# Side-chain swaps in a nanobody against a META domain-containing protein

The target was a META domain-containing protein from Alphaproteobacteria, possibly a single domain of the full protein.

Target sequence: MQEGEWKVVSLGGQNVVTGSPATLLFSEDGQVSGNASCNRLVASYTVRGSEISITPGGTTMMMCPPELMEQEQKMMGLLQAVDTYRIDESGALVLGREAGKQIIARR

Starting nanobody (VHH): QVQLQESGGGLVEAGGSLRLSCLGSGLFFSELPMGWFRQAPGKEREFVASINIATGITNYADSVKGRFTISRDNAKNTVYLQMSSLKPEDTAVYYCAGKTRRLRVVWGQGTQVTVSS

Predicted complex (target, then binder):
Amino acid sequence: MQEGEWKVVSLGGQNVVTGSPATLLFSEDGQVSGNASCNRLVASYTVRGSEISITPGGTTMMMCPPELMEQEQKMMGLLQAVDTYRIDESGALVLGREAGKQIIARR
Amino acid sequence: QVQLQESGGGLVEAGGSLRLSCLGSGLFFSELPMGWFRQAPGKEREFVASINIATGITNYADSVKGRFTISRDNAKNTVYLQMSSLKPEDTAVYYCAGKTRRLRVVWGQGTQVTVSS
């Protein structure tokens, strides 16, 4: 999970918009950062086994095209609700337990 | 609760000018990034201009750069879009928007701008 930048490919069972800049980077010091589709985000995270908790820290505040702002709102809501993580057989990061409420990312 | 009300739309001839106003209300209005968007018939809503309240930095879509100016009057809780050198392709419903600290977007109801040739 902590090795390299994860490119978000799916949010809540829907593919990201074409050309999406959405990313996540999990550092060893317990910080997650990235592009939340429109704004940069920083947050803290803790991991215990397969359980993960993400606590929002802050974001930049800018306006983007409407599709990226809608995606951002969805991404931030899903991140706040993430409870588990796993790396699947294809090497994808899967955040969240319920199939319709997951964040899926690739590196 | 943040609320936005646009005004100033209308019919104008190509090459003409028009100023749109967006009156805001609610807590923390003066701290929100604000923007203008537009939606032409049969098209998706698109970004036009934005202003960062804290820095005053503005951004524009390429299609309006040099012709449109976004500005703000904090004393009146109002954001403006000054449009000049208008073209028929600028015809759309124009929407004011603000982004909350939780990154939700608040939209106004829109004002029609029609540019005749």

The site on the target comprised a methionine-rich loop (M61, M62, M63), nearby N39 and T59, and helical residues including P66, M69, E72 and Q73. Numbering runs sequentially along each chain and follows no antibody scheme. Every swap was made in the nanobody. All structures and binding effects were computed, and only experiments could confirm them.

## 1. G35D and L103H

The first variant altered G35 in CDR1, which grazed target M63, and L103 in CDR3, which lay against target T59, M61 and E72. Computed binding went down sharply, and the starting design was kept. The complex could not be modelled reliably. A charge beside the nonpolar M63 may have been costly, but the two swaps were not separated.

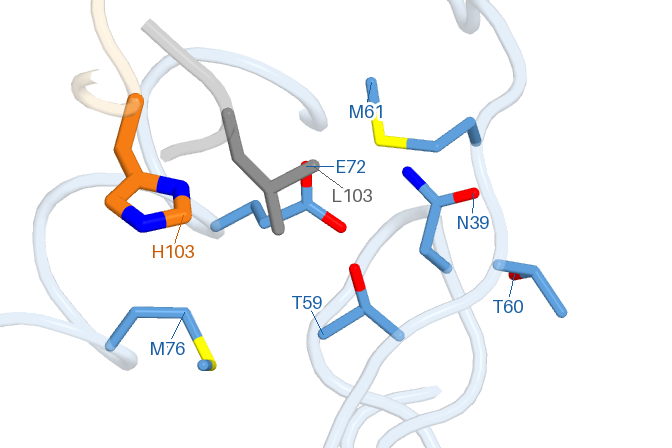
L103H laid onto the earlier pose, with the old side chain gray, the new one orange and target residues, including T59, M61 and E72, blue. Each close-up shows one of several predicted models, with close polar atoms joined by dashes; the text follows the consensus of the predictions, so the two can differ.

## 2. L103D

The same leucine, in contact with target T59, M61 and E72, was changed alone to aspartate. This variant came out far behind in the prediction and was dropped. Its placement was uncertain, but a carboxylate would plausibly repel E72 and offer M61 little nonpolar surface.

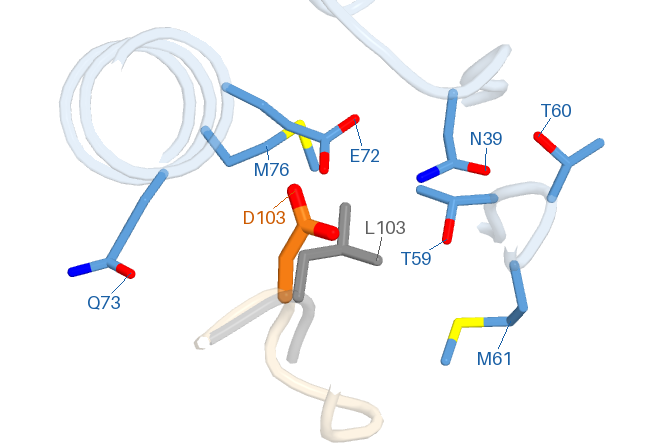
L103D laid onto the earlier pose, near target T59, M61 and E72.

## 3. K99Q

Glutamine replaced CDR3 residue K99, which formed a salt bridge with target E72, hydrogen-bonded to the M62 backbone and rested against M63 and M69. The variant ranked worse and was set aside. No dependable binding geometry emerged. Glutamine is shorter and neutral, so loss of the salt bridge was a likely cause.

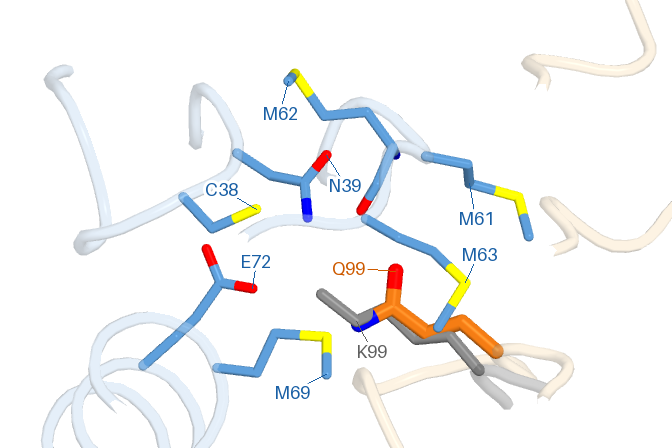
K99Q with target M62, M63, M69 and E72.

## 4. P33Y

P33 in CDR1, which sat against target M61 and M63, became tyrosine. The result was expected to be a weaker binder, so proline stayed. The new contacts could not be assigned with confidence, though the aromatic ring may have been too bulky for the space beside the methionines.

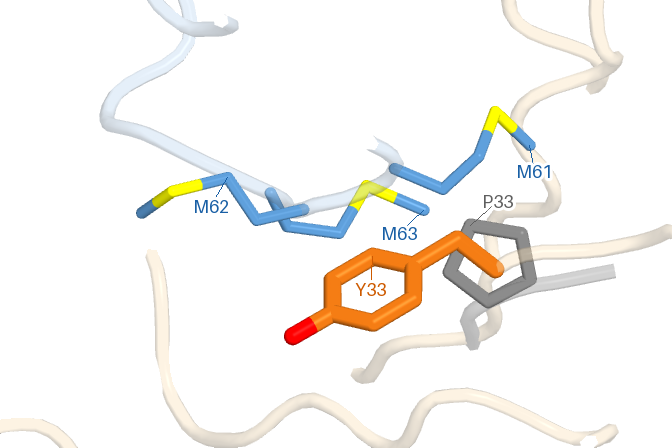
P33Y beside target M61, M62 and M63.

## 5. E31L

Leucine was introduced at E31, a CDR1 residue with no consistent target contact. Computed binding went up substantially, and this became the best design so far. L31 made no lasting contact either, but binder framework residue W107 now lay against target P66 and M69. An indirect effect on CDR1 shape or overall charge was possible; contacts at the swapped position did not explain the gain.

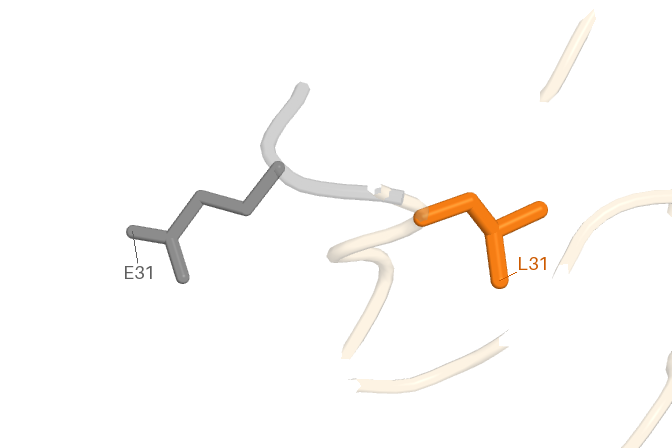
E31L, with the old binder laid onto the new pose and no target residue close enough to draw.

## 6. N52H and K99I

This variant changed N52 in CDR2, which only brushed target M61, and K99, the partner of target E72 and the M62 backbone. It ranked far worse than the E31L design and was discarded. H52 remained marginal, while I99 made only nonpolar contacts, with target M61 and M63. These probably could not replace the lysine's polar bonds, although N52H may also have contributed.

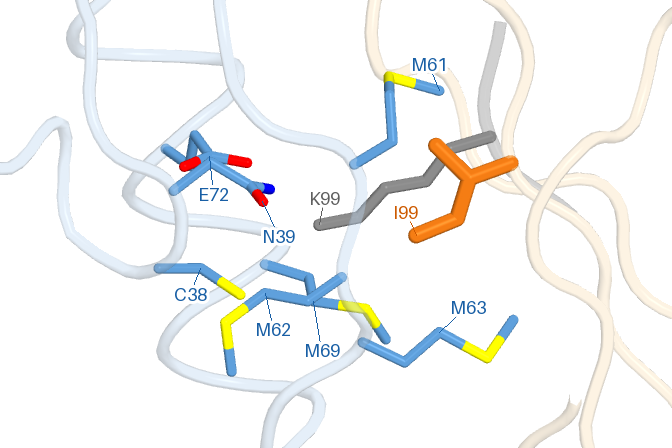
K99I among target M61, M62, M63 and E72.

## 7. P33A and G35S

Two CDR1 residues were swapped together: P33, which met target M61 and M63, and G35, at the edge of M63. The pair fell far behind in the prediction, and neither swap was kept. The nanobody had no well-defined position on the target. Alanine may have given up useful packing, or serine may have crowded M63.

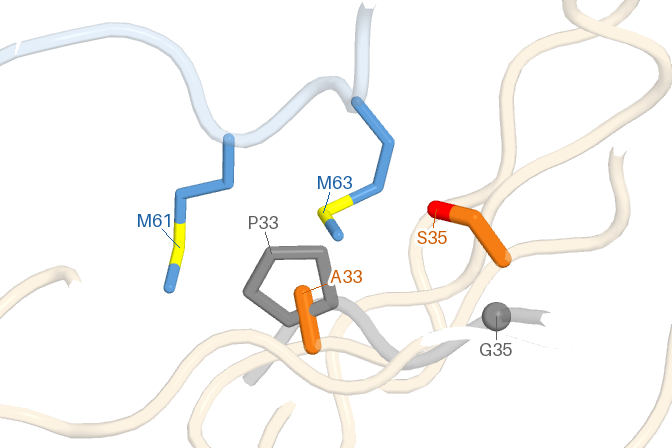
P33A and G35S near target M61 and M63.

## 8. A97L and K99Y

In CDR3, leucine replaced A97, which skimmed target M63, and tyrosine replaced K99, which bridged target E72 and the M62 backbone. Computed binding dropped steeply, leaving the best design so far unchanged. No trustworthy complex was obtained. Loss of the positive charge was again a plausible cause, possibly compounded by added bulk near M63.

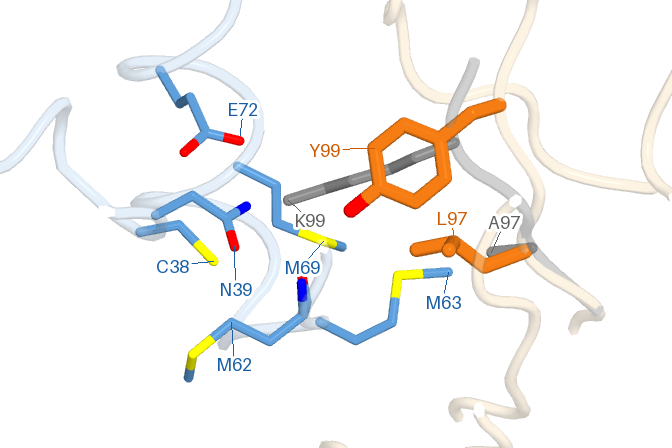
A97L and K99Y laid onto the earlier pose, with target M62, M63, M69 and E72.

## 9. L103I

L103, which in the E31L design touched target N39 as well as T59, M61 and E72, was exchanged for its isomer isoleucine. The variant was expected to be a much weaker binder and was rejected. Its contacts were unresolved. Isoleucine branches closer to the backbone, which suggested that shape mattered here and that hydrophobicity alone was insufficient.

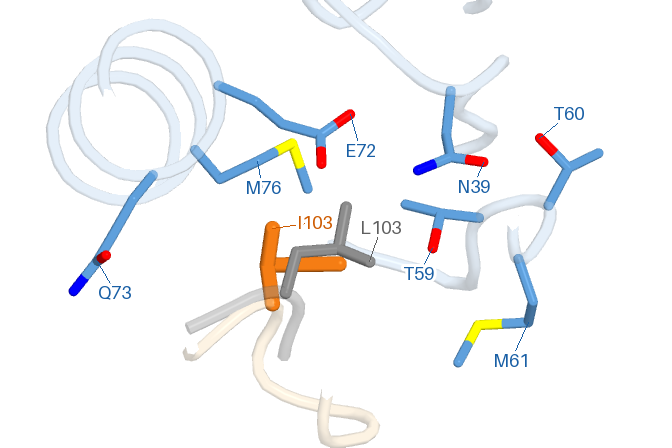
L103I with target N39, T59, M61 and E72.

## 10. R101Y

Tyrosine took the place of CDR3 residue R101, which made glancing contact with target T59 and M61. The design ranked worse, and arginine was retained. Y101 had no persistent contact with the target. The loss of such light contacts did not clearly account for the decline.

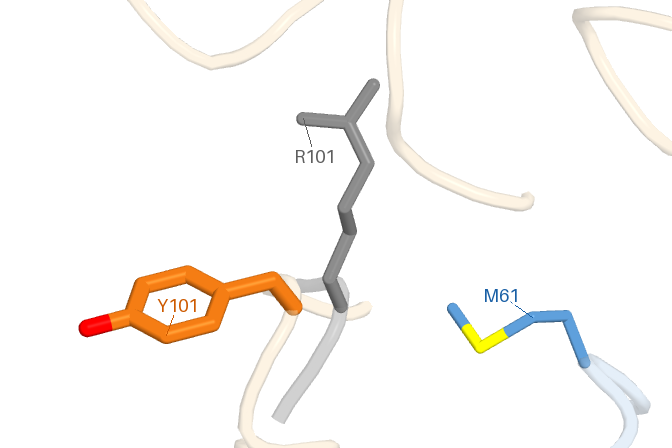
R101Y near target M61.

## 11. L32A and L103H

L32 in CDR1, which leaned on target M61, was shortened to alanine, while L103, set among target N39, T59, M61 and E72, became histidine. This variant came out ahead in the prediction, and both swaps joined E31L in the best design so far.

H103 kept the leucine's neighbours and added hydrogen bonds to target T59 and E72. A32 only just reached M61, and binder K99 shifted its packing from target M63 to M61. Histidine probably suited this partly polar patch because its ring can both pack and hydrogen-bond, although its effect was not isolated from that of L32A. The result also pointed to G35D as the likelier liability in the first variant, with the caveat that the backgrounds differed.

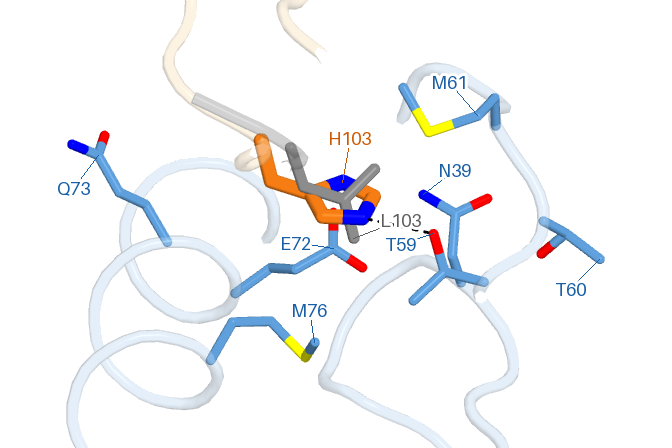
L103H among target N39, T59, M61 and E72.

## 12. G98A

G98 in CDR3, in faint contact with target M63, gained a methyl group by becoming alanine. Computed binding went down markedly, so the swap was not adopted. The binding mode was left uncertain. There may have been no room for a side chain, or the loop may have needed a backbone conformation that favors glycine.

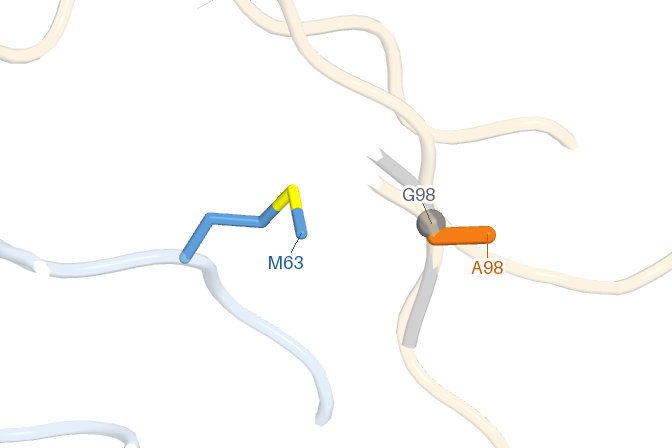
G98A beside target M63.

## 13. G98P

The same glycine at the margin of target M63 was next changed to proline. This variant ranked far worse and was also abandoned. It could not be placed convincingly on the target. Proline adds bulk and restricts the backbone, so either explanation offered for alanine could apply.

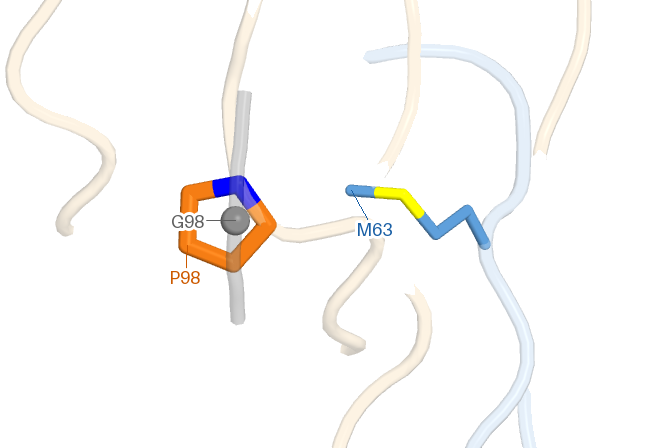
G98P laid onto the earlier pose, beside target M63.

## 14. G35E and S50N

Both swaps concerned neighbours of target M63: G35 touched it lightly, and S50 in CDR2 lay directly against it. The prediction put this variant far behind, and both original residues were kept. No reliable interface was found. Larger polar groups may have crowded the methionine, consistent with the earlier variants at position 35, although G35 was never changed alone.

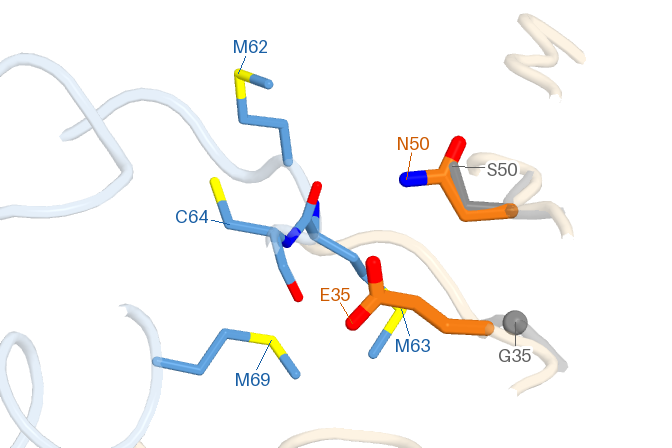
G35E and S50N laid onto the earlier pose, with target M62, M63, C64 and M69.

## 15. G98L and R101N

Leucine replaced G98 and asparagine replaced R101, residues that grazed target M63 and M61, respectively. A much weaker binder was expected, and the best design so far stood. The modelled complex was too uncertain to interpret. Because single swaps at G98 had already caused large losses, removing the glycine was probably sufficient, though R101N may have added to the cost.

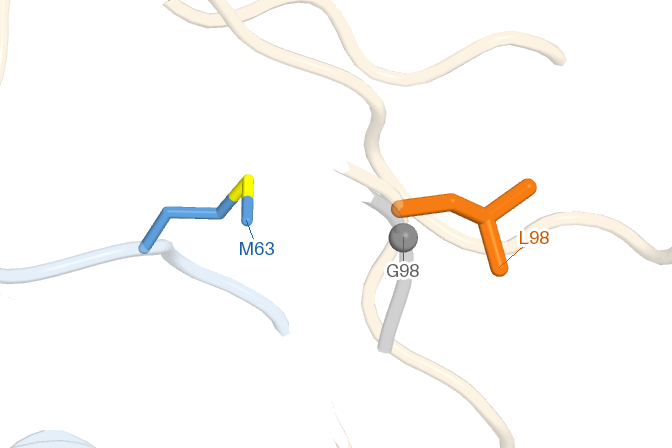
G98L next to target M63.

## 16. P33I and N52K

P33, resting on target M61 and M63, became isoleucine, and N52, at the fringe of M61, became lysine. Computed binding rose greatly, and both swaps were carried forward.

I33 contacted target M62 as well as M61 and M63, whereas K52 remained peripheral. Binder F47 now met target M63, and the backbone of binder V105 hydrogen-bonded to target Q73, while binder K99 lost its packing against target M61 and M69. A medium-sized aliphatic side chain may have fitted the methionines better than proline, tyrosine or alanine. The contacts favored P33I as the explanation, but no variant separated it from N52K.

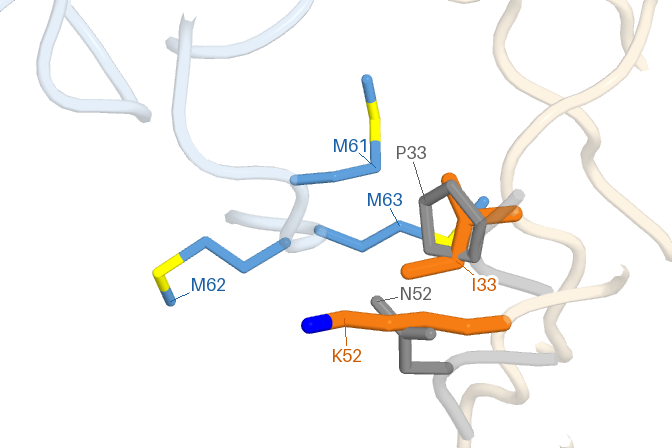
P33I and N52K with target M61, M62 and M63.

## 17. T100R and R102L

Arginine replaced T100, which brushed target M61, and leucine replaced R102, which lightly touched target M76 and Q80. The variant ranked far worse than the best design so far and was not retained.

R100 stayed marginal and L102 reached target P56. Binder R101 gained packing against target M61 and a hydrogen bond to the T59 backbone. However, binder K99 lost its hydrogen bond to target M62, and binder H103 lost both its hydrogen bond to target T59 and its contact with N39. The swaps appeared to have rearranged CDR3, exchanging valuable interactions for less useful ones.

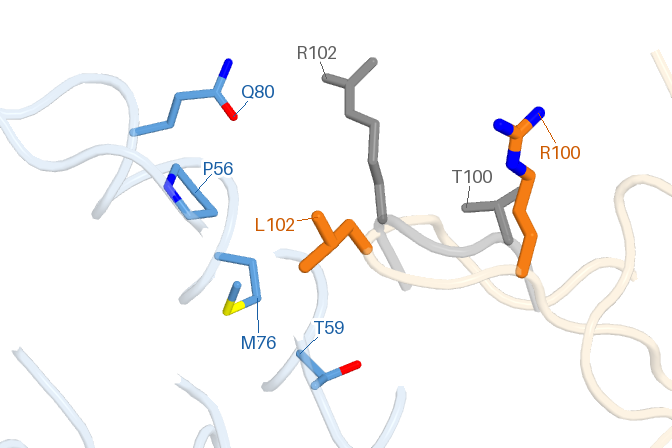
T100R and R102L with target P56, T59, M76 and Q80.

## The final design

The best design overall was variant 16, carrying E31L, L32A, P33I, N52K and L103H. It ranked far better than the starting nanobody, and its interface was predicted with confidence.

Final sequence: QVQLQESGGGLVEAGGSLRLSCLGSGLFFSLAIMGWFRQAPGKEREFVASIKIATGITNYADSVKGRFTISRDNAKNTVYLQMSSLKPEDTAVYYCAGKTRRHRVVWGQGTQVTVSS

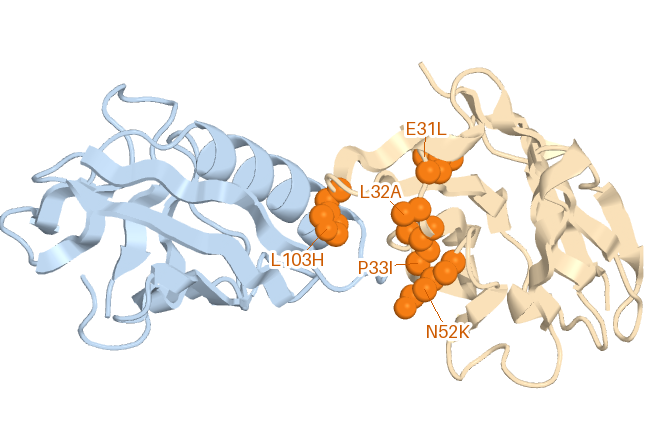
The final complex, with the target pale blue, the binder pale orange and side chains that differ from the start as orange spheres.

## What this target wants from a binder

The predictions favored a largely nonpolar surface fitted around the target's methionines. Binder A32 and I33 covered target M61, with I33 extending to M62 and M63, and binder F37, F47 and S50 also surrounded M63. Binder F37, R45, V105 and W107 together covered target P66 and M69. Leucine was preferred to glutamate at binder position 31 despite making no steady contact.

The favored polar interactions centred on target E72. Binder position 99 was best served by lysine, long and charged enough to pair with E72 while bonding to the M62 backbone. At binder position 103, histidine, introduced alongside A32, combined packing with hydrogen bonds to target T59 and E72. Binder R104 and the V105 backbone engaged target Q73.

The predictions disfavored replacing binder G98 or K99, and placing aspartate or isoleucine at 103 or tyrosine at 33 or 101. Paired swaps further suggested keeping binder positions 35 and 50 small, and avoiding CDR3 changes that gain peripheral contacts at the expense of the hydrogen bonds made by K99 and H103.